The target is the ethyl tert-butyl ether degradation protein EthD, from Pseudomonadaceae.

Target sequence: MYCVTVIYPRAEDGHFDFDYYRNQHIPHILKLLGDNVQRVELRRGLQAVDGTPAPFHCLLNTHILSAEQFQSVMAANADWVANDIPRYTNLQPIIQIDEIL

Starting binder sequence: GATIVPDPNKVKVVEVGDMRLVQADGILDSPARGGRQPAKAFVLVDKNDEVKNIEVMLAKTGEDVPVDSLTPQAQEDLKDFGRRIKRAYLAQ

Co-folded model of the target and the binder:
Amino acid sequence: MYCVTVIYPRAEDGHFDFDYYRNQHIPHILKLLGDNVQRVELRRGLQAVDGTPAPFHCLLNTHILSAEQFQSVMAANADWVANDIPRYTNLQPIIQIDEIL
Amino acid sequence: GATIVPDPNKVKVVEVGDMRLVQADGILDSPARGGRQPAKAFVLVDKNDEVKNIEVMLAKTGEDVPVDSLTPQAQEDLKDFGRRIKRAYLAQ
């Protein structure tokens, strides 16, 4: 079992449209990934533990069965992803694939 | 326009935060595409049972089927289908 972690770090003058992301972008990605997807968790950063602004504006965790299928699907749809990101954010995502222990 | 009939016995529900994505195998009947063929439908439903999005794709190719190519009645029937499917997240 694997998790794909997407993080949008805070940036000055950053914006993030959670309604578009959760209602348009995410469902489209899940459609492309098909049966590989087991669970999705979307989080809005509220604050750092010390009360300062959250270092991450948005976090998305997608539980998947196959990392290879994920990479293949994302490679095949890289242009769509790149063109859709500006519709909801000017932040640059950090993406990693995790093995769940 | 086109119609889609989802199979209530071939449904998968994916938790998306506090929403659910209802996925179902079904049959698309589209004159513009030469008639009937296998498809998959996706209905995103929030915690208040409001439908936030619907999507359809061809099962054989993965090609997106524009929702506005469905008749208005087919769109409403698909939304109603998604609302009727109980959350697997809460049943687990």

All structures and binding changes here are computed predictions, not laboratory measurements.

## Trial 1: Lys12

Problem: What does arginine in place of Lys12, on the binder's second strand, do to the starting design?

Solution: Predicted binding is improved. Both side chains hydrogen-bond to the backbone of target Asp35 and Val37, but arginine also rests against Asp35 and forms a salt bridge with it. Its broad, charged tip probably reaches more partners at once. This design becomes the baseline, on which the next swap is made.

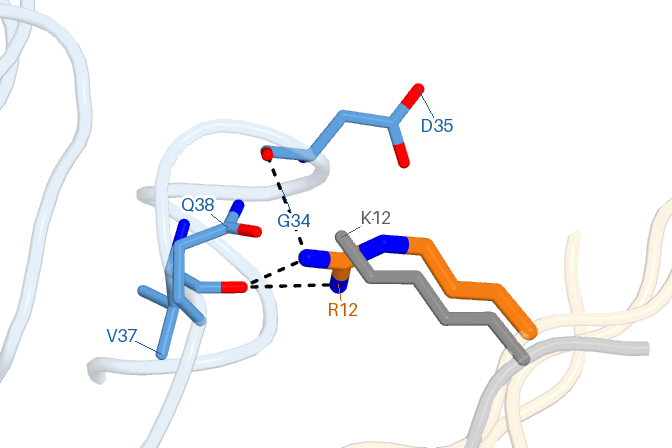
Arginine (orange) in place of Lys12 (gray), with target Gly34, Asp35, Val37 and Gln38 in blue. In every panel, a dashed line is a polar contact in that particular model; the text counts only contacts that most of the models share.

## Trial 2: Met57

Problem: How does the binder fare with glutamine in place of Met57, on its fifth strand?

Solution: It is predicted to bind more weakly than the baseline. Either residue lies against target Lys31, but nonpolar methionine may suit the lysine's hydrocarbon stem better than an amide does. Met57 stays.

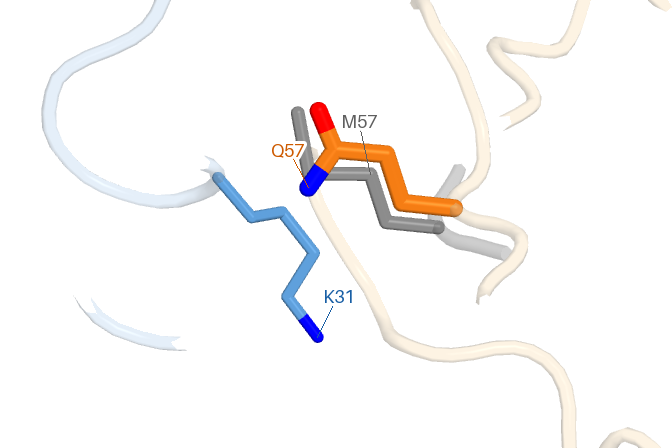
Glutamine in place of Met57, with target Lys31.

## Trial 3: Glu15

Problem: What follows from threonine in place of Glu15, on the binder's second strand?

Solution: Predicted binding is essentially unchanged. Both residues make a backbone-to-backbone hydrogen bond with target Val40, which plausibly depends little on the side chain. The baseline keeps Glu15.

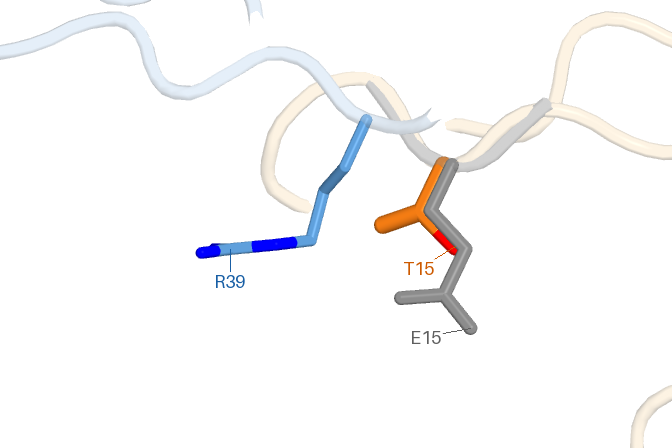
Threonine in place of Glu15, with target Arg39.

## Trial 4: Leu44

Problem: On the binder's fourth strand, what is the effect of glutamine in place of Leu44?

Solution: The swap is predicted to be damaging. Leucine only grazes target Arg22, Asn23 and Pro27, whereas glutamine presses against Asn23 and Pro27 and hydrogen-bonds to the Asn23 backbone. Binder Val16 also gains contact with target Ile26.

However, binder Glu15 and Gly17 lose their backbone bonds to target Val40, and binder Lys52 loses contact with Asn23. The local gain seems to shift the binder at a greater cost elsewhere, so Leu44 stays.

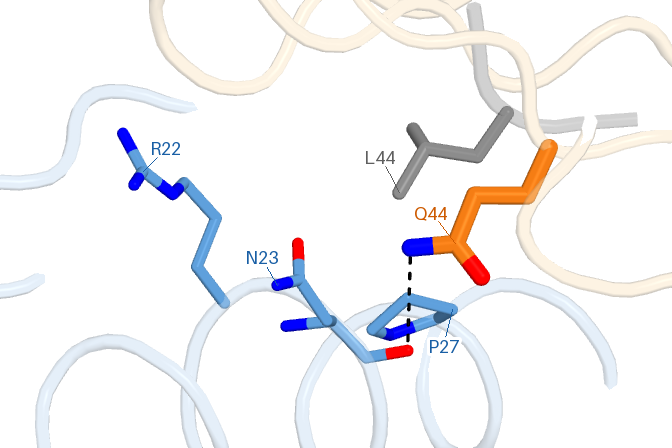
Glutamine in place of Leu44, with target Arg22, Asn23 and Pro27.

## Trial 5: Glu55

Problem: What happens with tyrosine in place of Glu55, on the binder's fifth strand?

Solution: The design is predicted to bind far worse. Glutamate lies along target Lys31 and forms a salt bridge with it. Tyrosine gives up both contacts, instead meeting target Pro27 and hydrogen-bonding to the Asn23 backbone. The rigid ring may be unable to fit beside Lys31. The swap is dropped.

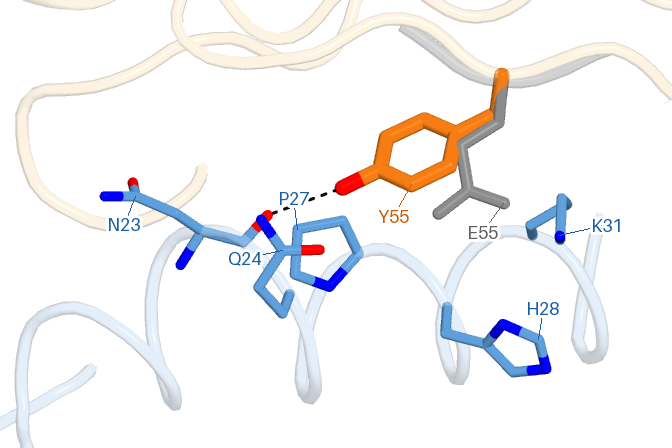
Tyrosine in place of Glu55, with target Asn23, Pro27 and Lys31.

## Trial 6: Phe42

Problem: How does glutamate in place of Phe42, on the binder's fourth strand, compare with the baseline?

Solution: Predicted binding is greatly reduced. Phenylalanine leans on target Lys31, while the glutamate variant cannot be placed reliably on the target, leaving its contacts unknown. An opposite charge might look attractive near lysine, but the ring's nonpolar surface probably matters more. Phe42 remains.

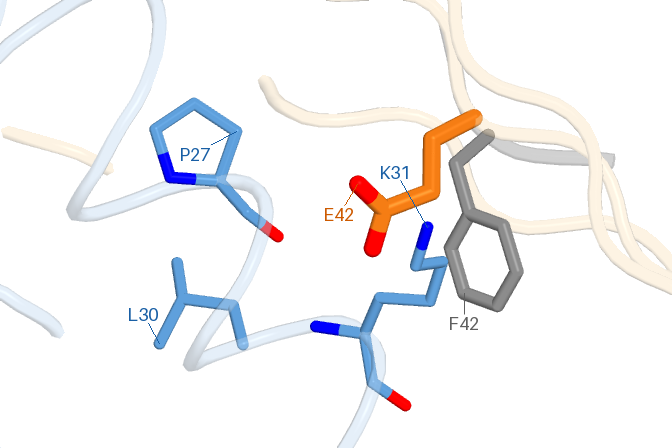
Glutamate in place of Phe42, with target Pro27, Leu30 and Lys31.

## Trial 7: Gly17

Problem: In the loop after the binder's second strand, what does serine in place of Gly17 do?

Solution: The binder is predicted to bind far more tightly. Serine keeps glycine's backbone bond with target Val40 and adds a hydrogen bond to the backbone of target Leu42. Its small hydroxyl group likely extends the bonding along this target strand without crowding it. Ser17 joins the baseline.

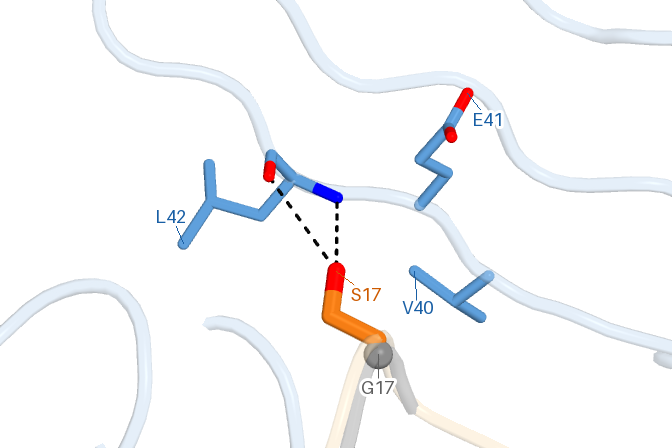
Serine in place of Gly17, with target Val40, Glu41 and Leu42.

## Trial 8: Leu21

Problem: What comes of phenylalanine in place of Leu21, on the binder's third strand?

Solution: This swap is predicted to be advantageous. Leucine touches target Leu30, and phenylalanine reaches both Leu30 and Pro27. The larger ring presumably covers more of this nonpolar face of the target helix. Phe21 is carried forward.

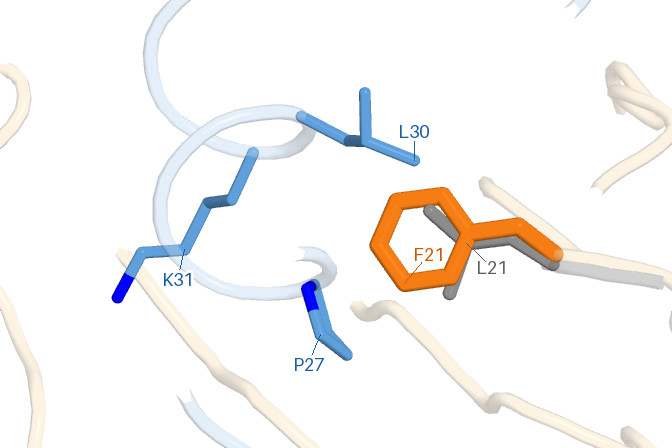
Phenylalanine in place of Leu21, with target Pro27, Leu30 and Lys31.

## Trial 9: Val16

Problem: How does the binder respond to arginine in place of Val16, on its second strand?

Solution: It is predicted to bind much more weakly. Valine nestles against target Val40, but with arginine no trustworthy arrangement of the complex emerges. A long, charged side chain is probably hard to accommodate at this nonpolar spot. Val16 stays.

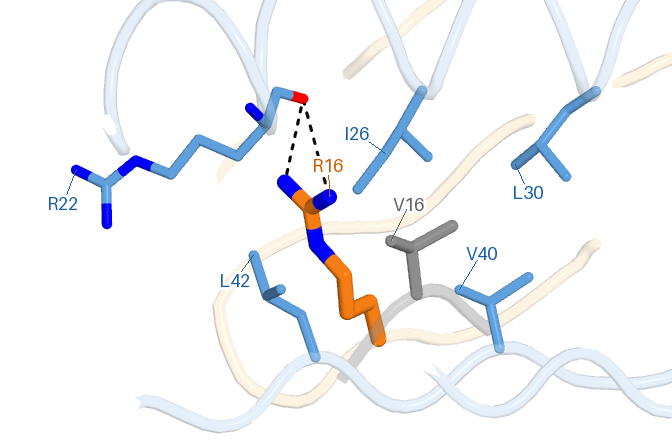
Arginine in place of Val16, with target Arg22, Ile26, Leu30, Val40 and Leu42.

## Trial 10: Gly26

Problem: What is the effect of alanine in place of Gly26, on the binder's third strand?

Solution: Predicted binding is improved. Neither residue makes consistent contact with the target, so contacts do not explain the gain. Alanine is less flexible than glycine and might steady the strand. Ala26 enters the baseline.

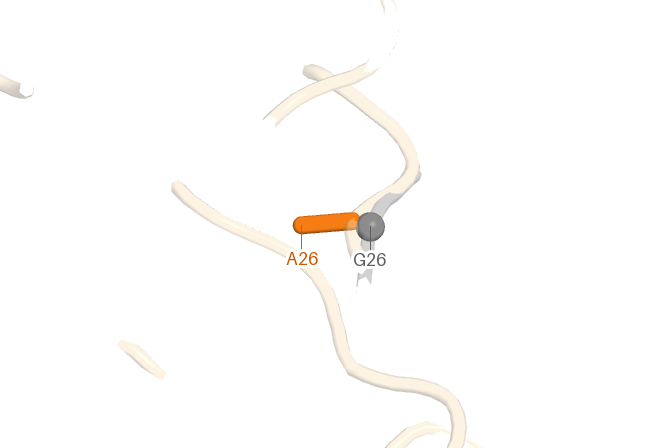
Alanine in place of Gly26, with no target residue near enough to draw.

## Trial 11: Val14

Problem: On the binder's second strand, what happens with serine in place of Val14?

Solution: The design is predicted to bind worse. Valine brushes target Val37, Gln38, Arg39 and Val40, while serine skims only the first two. These contacts are faint, so the loss may also reflect valine's greater preference for strands. Val14 is retained.

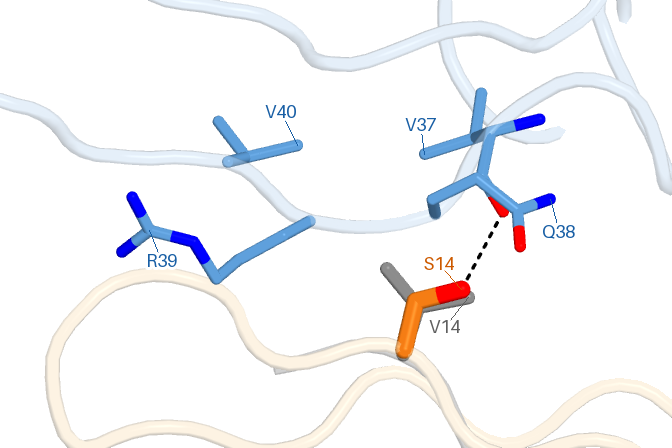
Serine in place of Val14, with target Val37, Gln38, Arg39 and Val40.

## Trial 12: Glu55

Problem: What does glutamine in place of Glu55 do on the binder's fifth strand?

Solution: The binder is predicted to bind better. Glutamine still lies along target Lys31, trades the salt bridge for a hydrogen bond, and adds another to the backbone of target Pro27. An amide can donate a hydrogen bond to a backbone carbonyl, as a carboxylate cannot, which may explain the gain. The baseline now includes Gln55.

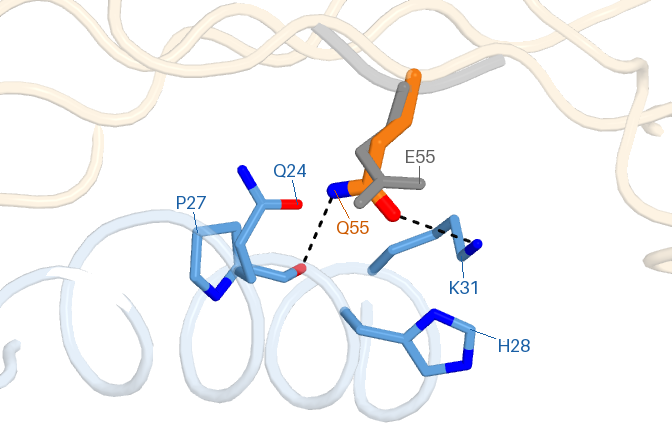
Glutamine in place of Glu55, with target Gln24, Pro27, His28 and Lys31.

## Trial 13: Phe42

Problem: How does tyrosine in place of Phe42 fare on the binder's fourth strand?

Solution: The swap is predicted to be tolerated, with no clear gain. Both rings rest against target Lys31, suggesting that the ring does the work and the hydroxyl adds little. The baseline keeps Phe42.

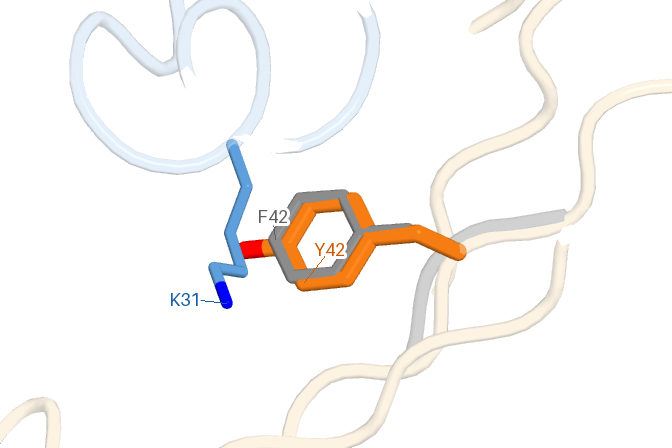
Tyrosine in place of Phe42, with target Lys31.

## Trial 14: Met19

Problem: What follows from leucine in place of Met19, on the binder's third strand?

Solution: Predicted binding stays about the same. Each side chain sits against target Arg22, whose stem apparently accepts either nonpolar shape. Met19 remains.

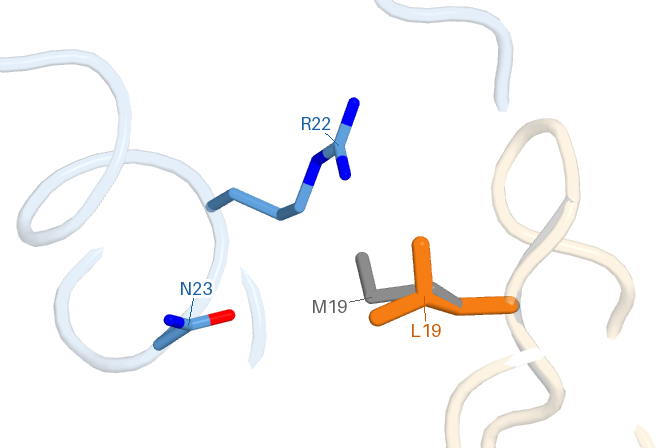
Leucine in place of Met19, with target Arg22 and Asn23.

## Trial 15: Met57

Problem: On the binder's fifth strand, what comes of arginine in place of Met57?

Solution: Predicted binding is reduced. Contact with target Lys31 persists, but now brings two positive charges together. Since neutral glutamine also falls short here, losing methionine's nonpolar character may matter as well as any repulsion. Met57 stays.

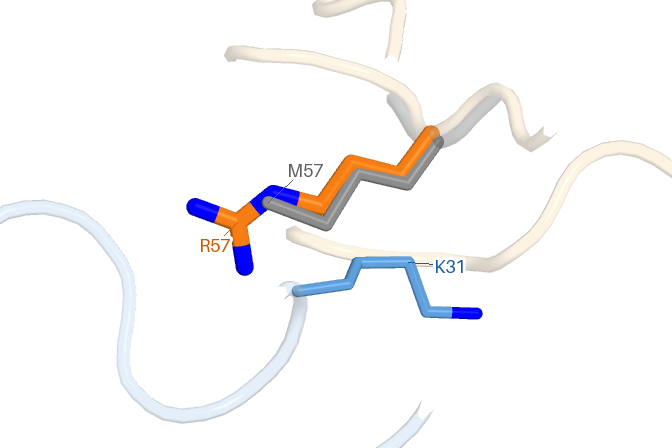
Arginine in place of Met57, with target Lys31.

## Trial 16: Gln55

Problem: How does histidine in place of Gln55, on the binder's fifth strand, compare with the baseline?

Solution: It is predicted to be damaging. Histidine still touches and hydrogen-bonds to target Lys31, but lacks glutamine's bond to the Pro27 backbone. Binder Asn53 also loses contact with Pro27, although binder Phe21 gains contact with Lys31. The shorter, stiffer side chain seems unable to engage both target residues. The swap is set aside.

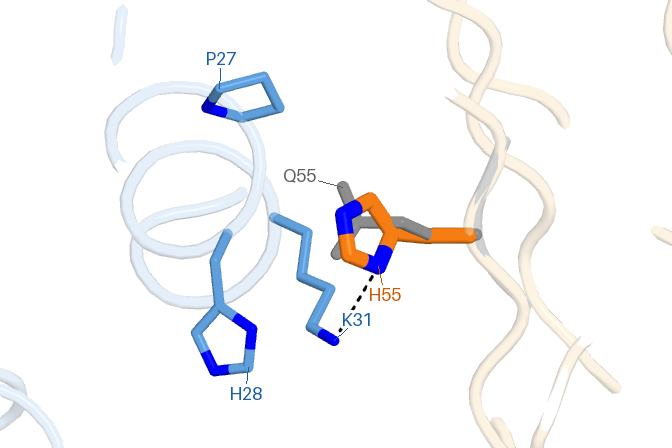
Histidine in place of Gln55, with target Pro27, His28 and Lys31.

## Trial 17: Gln55

Problem: At the same binder position, what does methionine in place of Gln55 do?

Solution: Predicted binding is about unchanged. Glutamine's hydrogen bonds disappear, as does the contact between binder Asn53 and target Pro27, but methionine lies across target Pro27, His28 and Lys31. Close nonpolar contact by a flexible chain appears to compensate. The baseline keeps Gln55.

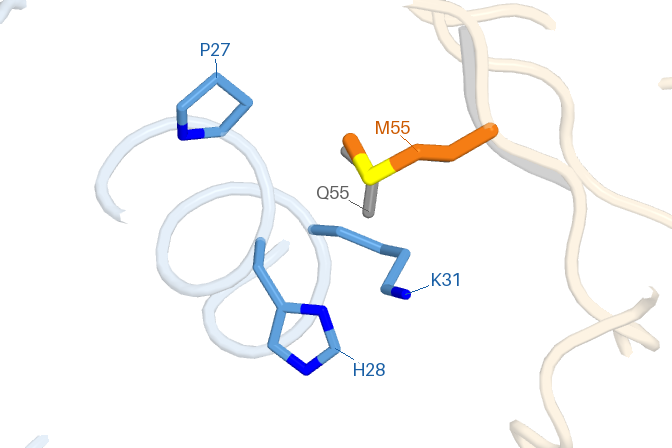
Methionine in place of Gln55, with target Pro27, His28 and Lys31.

## What the predictions favor

The best design carries Arg12, Ser17, Phe21, Ala26 and Gln55. Its interface is modelled with confidence, and it is predicted to bind far better than the starting design.

Final binder sequence: GATIVPDPNKVRVVEVSDMRFVQADAILDSPARGGRQPAKAFVLVDKNDEVKNIQVMLAKTGEDVPVDSLTPQAQEDLKDFGRRIKRAYLAQ

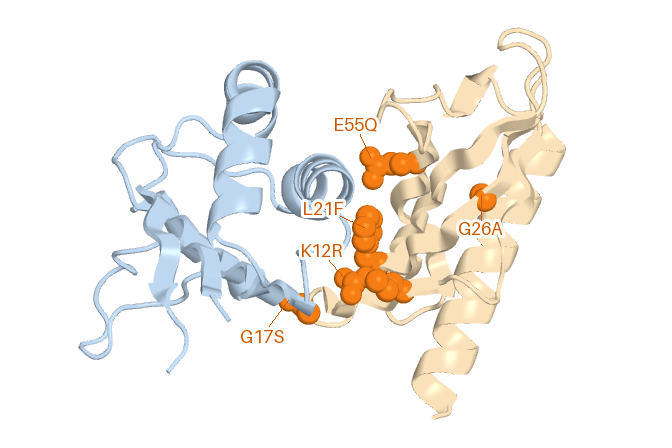
The final complex, with the target pale blue, the binder pale orange and side chains that differ from the start as orange spheres.

Along the target strand holding Val40 and Leu42, the predictions favor backbone hydrogen bonds from binder positions 15 and 17. Position 15 accepts glutamate or threonine, while serine at 17 gives the largest single gain. Valine is preferred to serine at 14 and to arginine at 16. Arginine at 12 suits the neighboring target loop, although its salt bridge to Asp35 is absent from the final model.

Against the target helix, they favor nonpolar binder side chains: phenylalanine at 21 over Pro27 and Leu30, an aromatic ring at 42 and methionine at 57 beside Lys31, and methionine or leucine at 19 beside Arg22. Binder position 55 does best with flexible, uncharged glutamine or methionine, which reach both Pro27 and Lys31, while binder Asp64 supplies a salt bridge to that lysine. Away from the interface, alanine is favored over glycine at binder position 26.

The predictions argue against glutamate at binder position 42, rings at 55, and polar or charged replacements at 57. They also disfavor glutamine at 44, where new local contacts come with the loss of the backbone bonds to target Val40.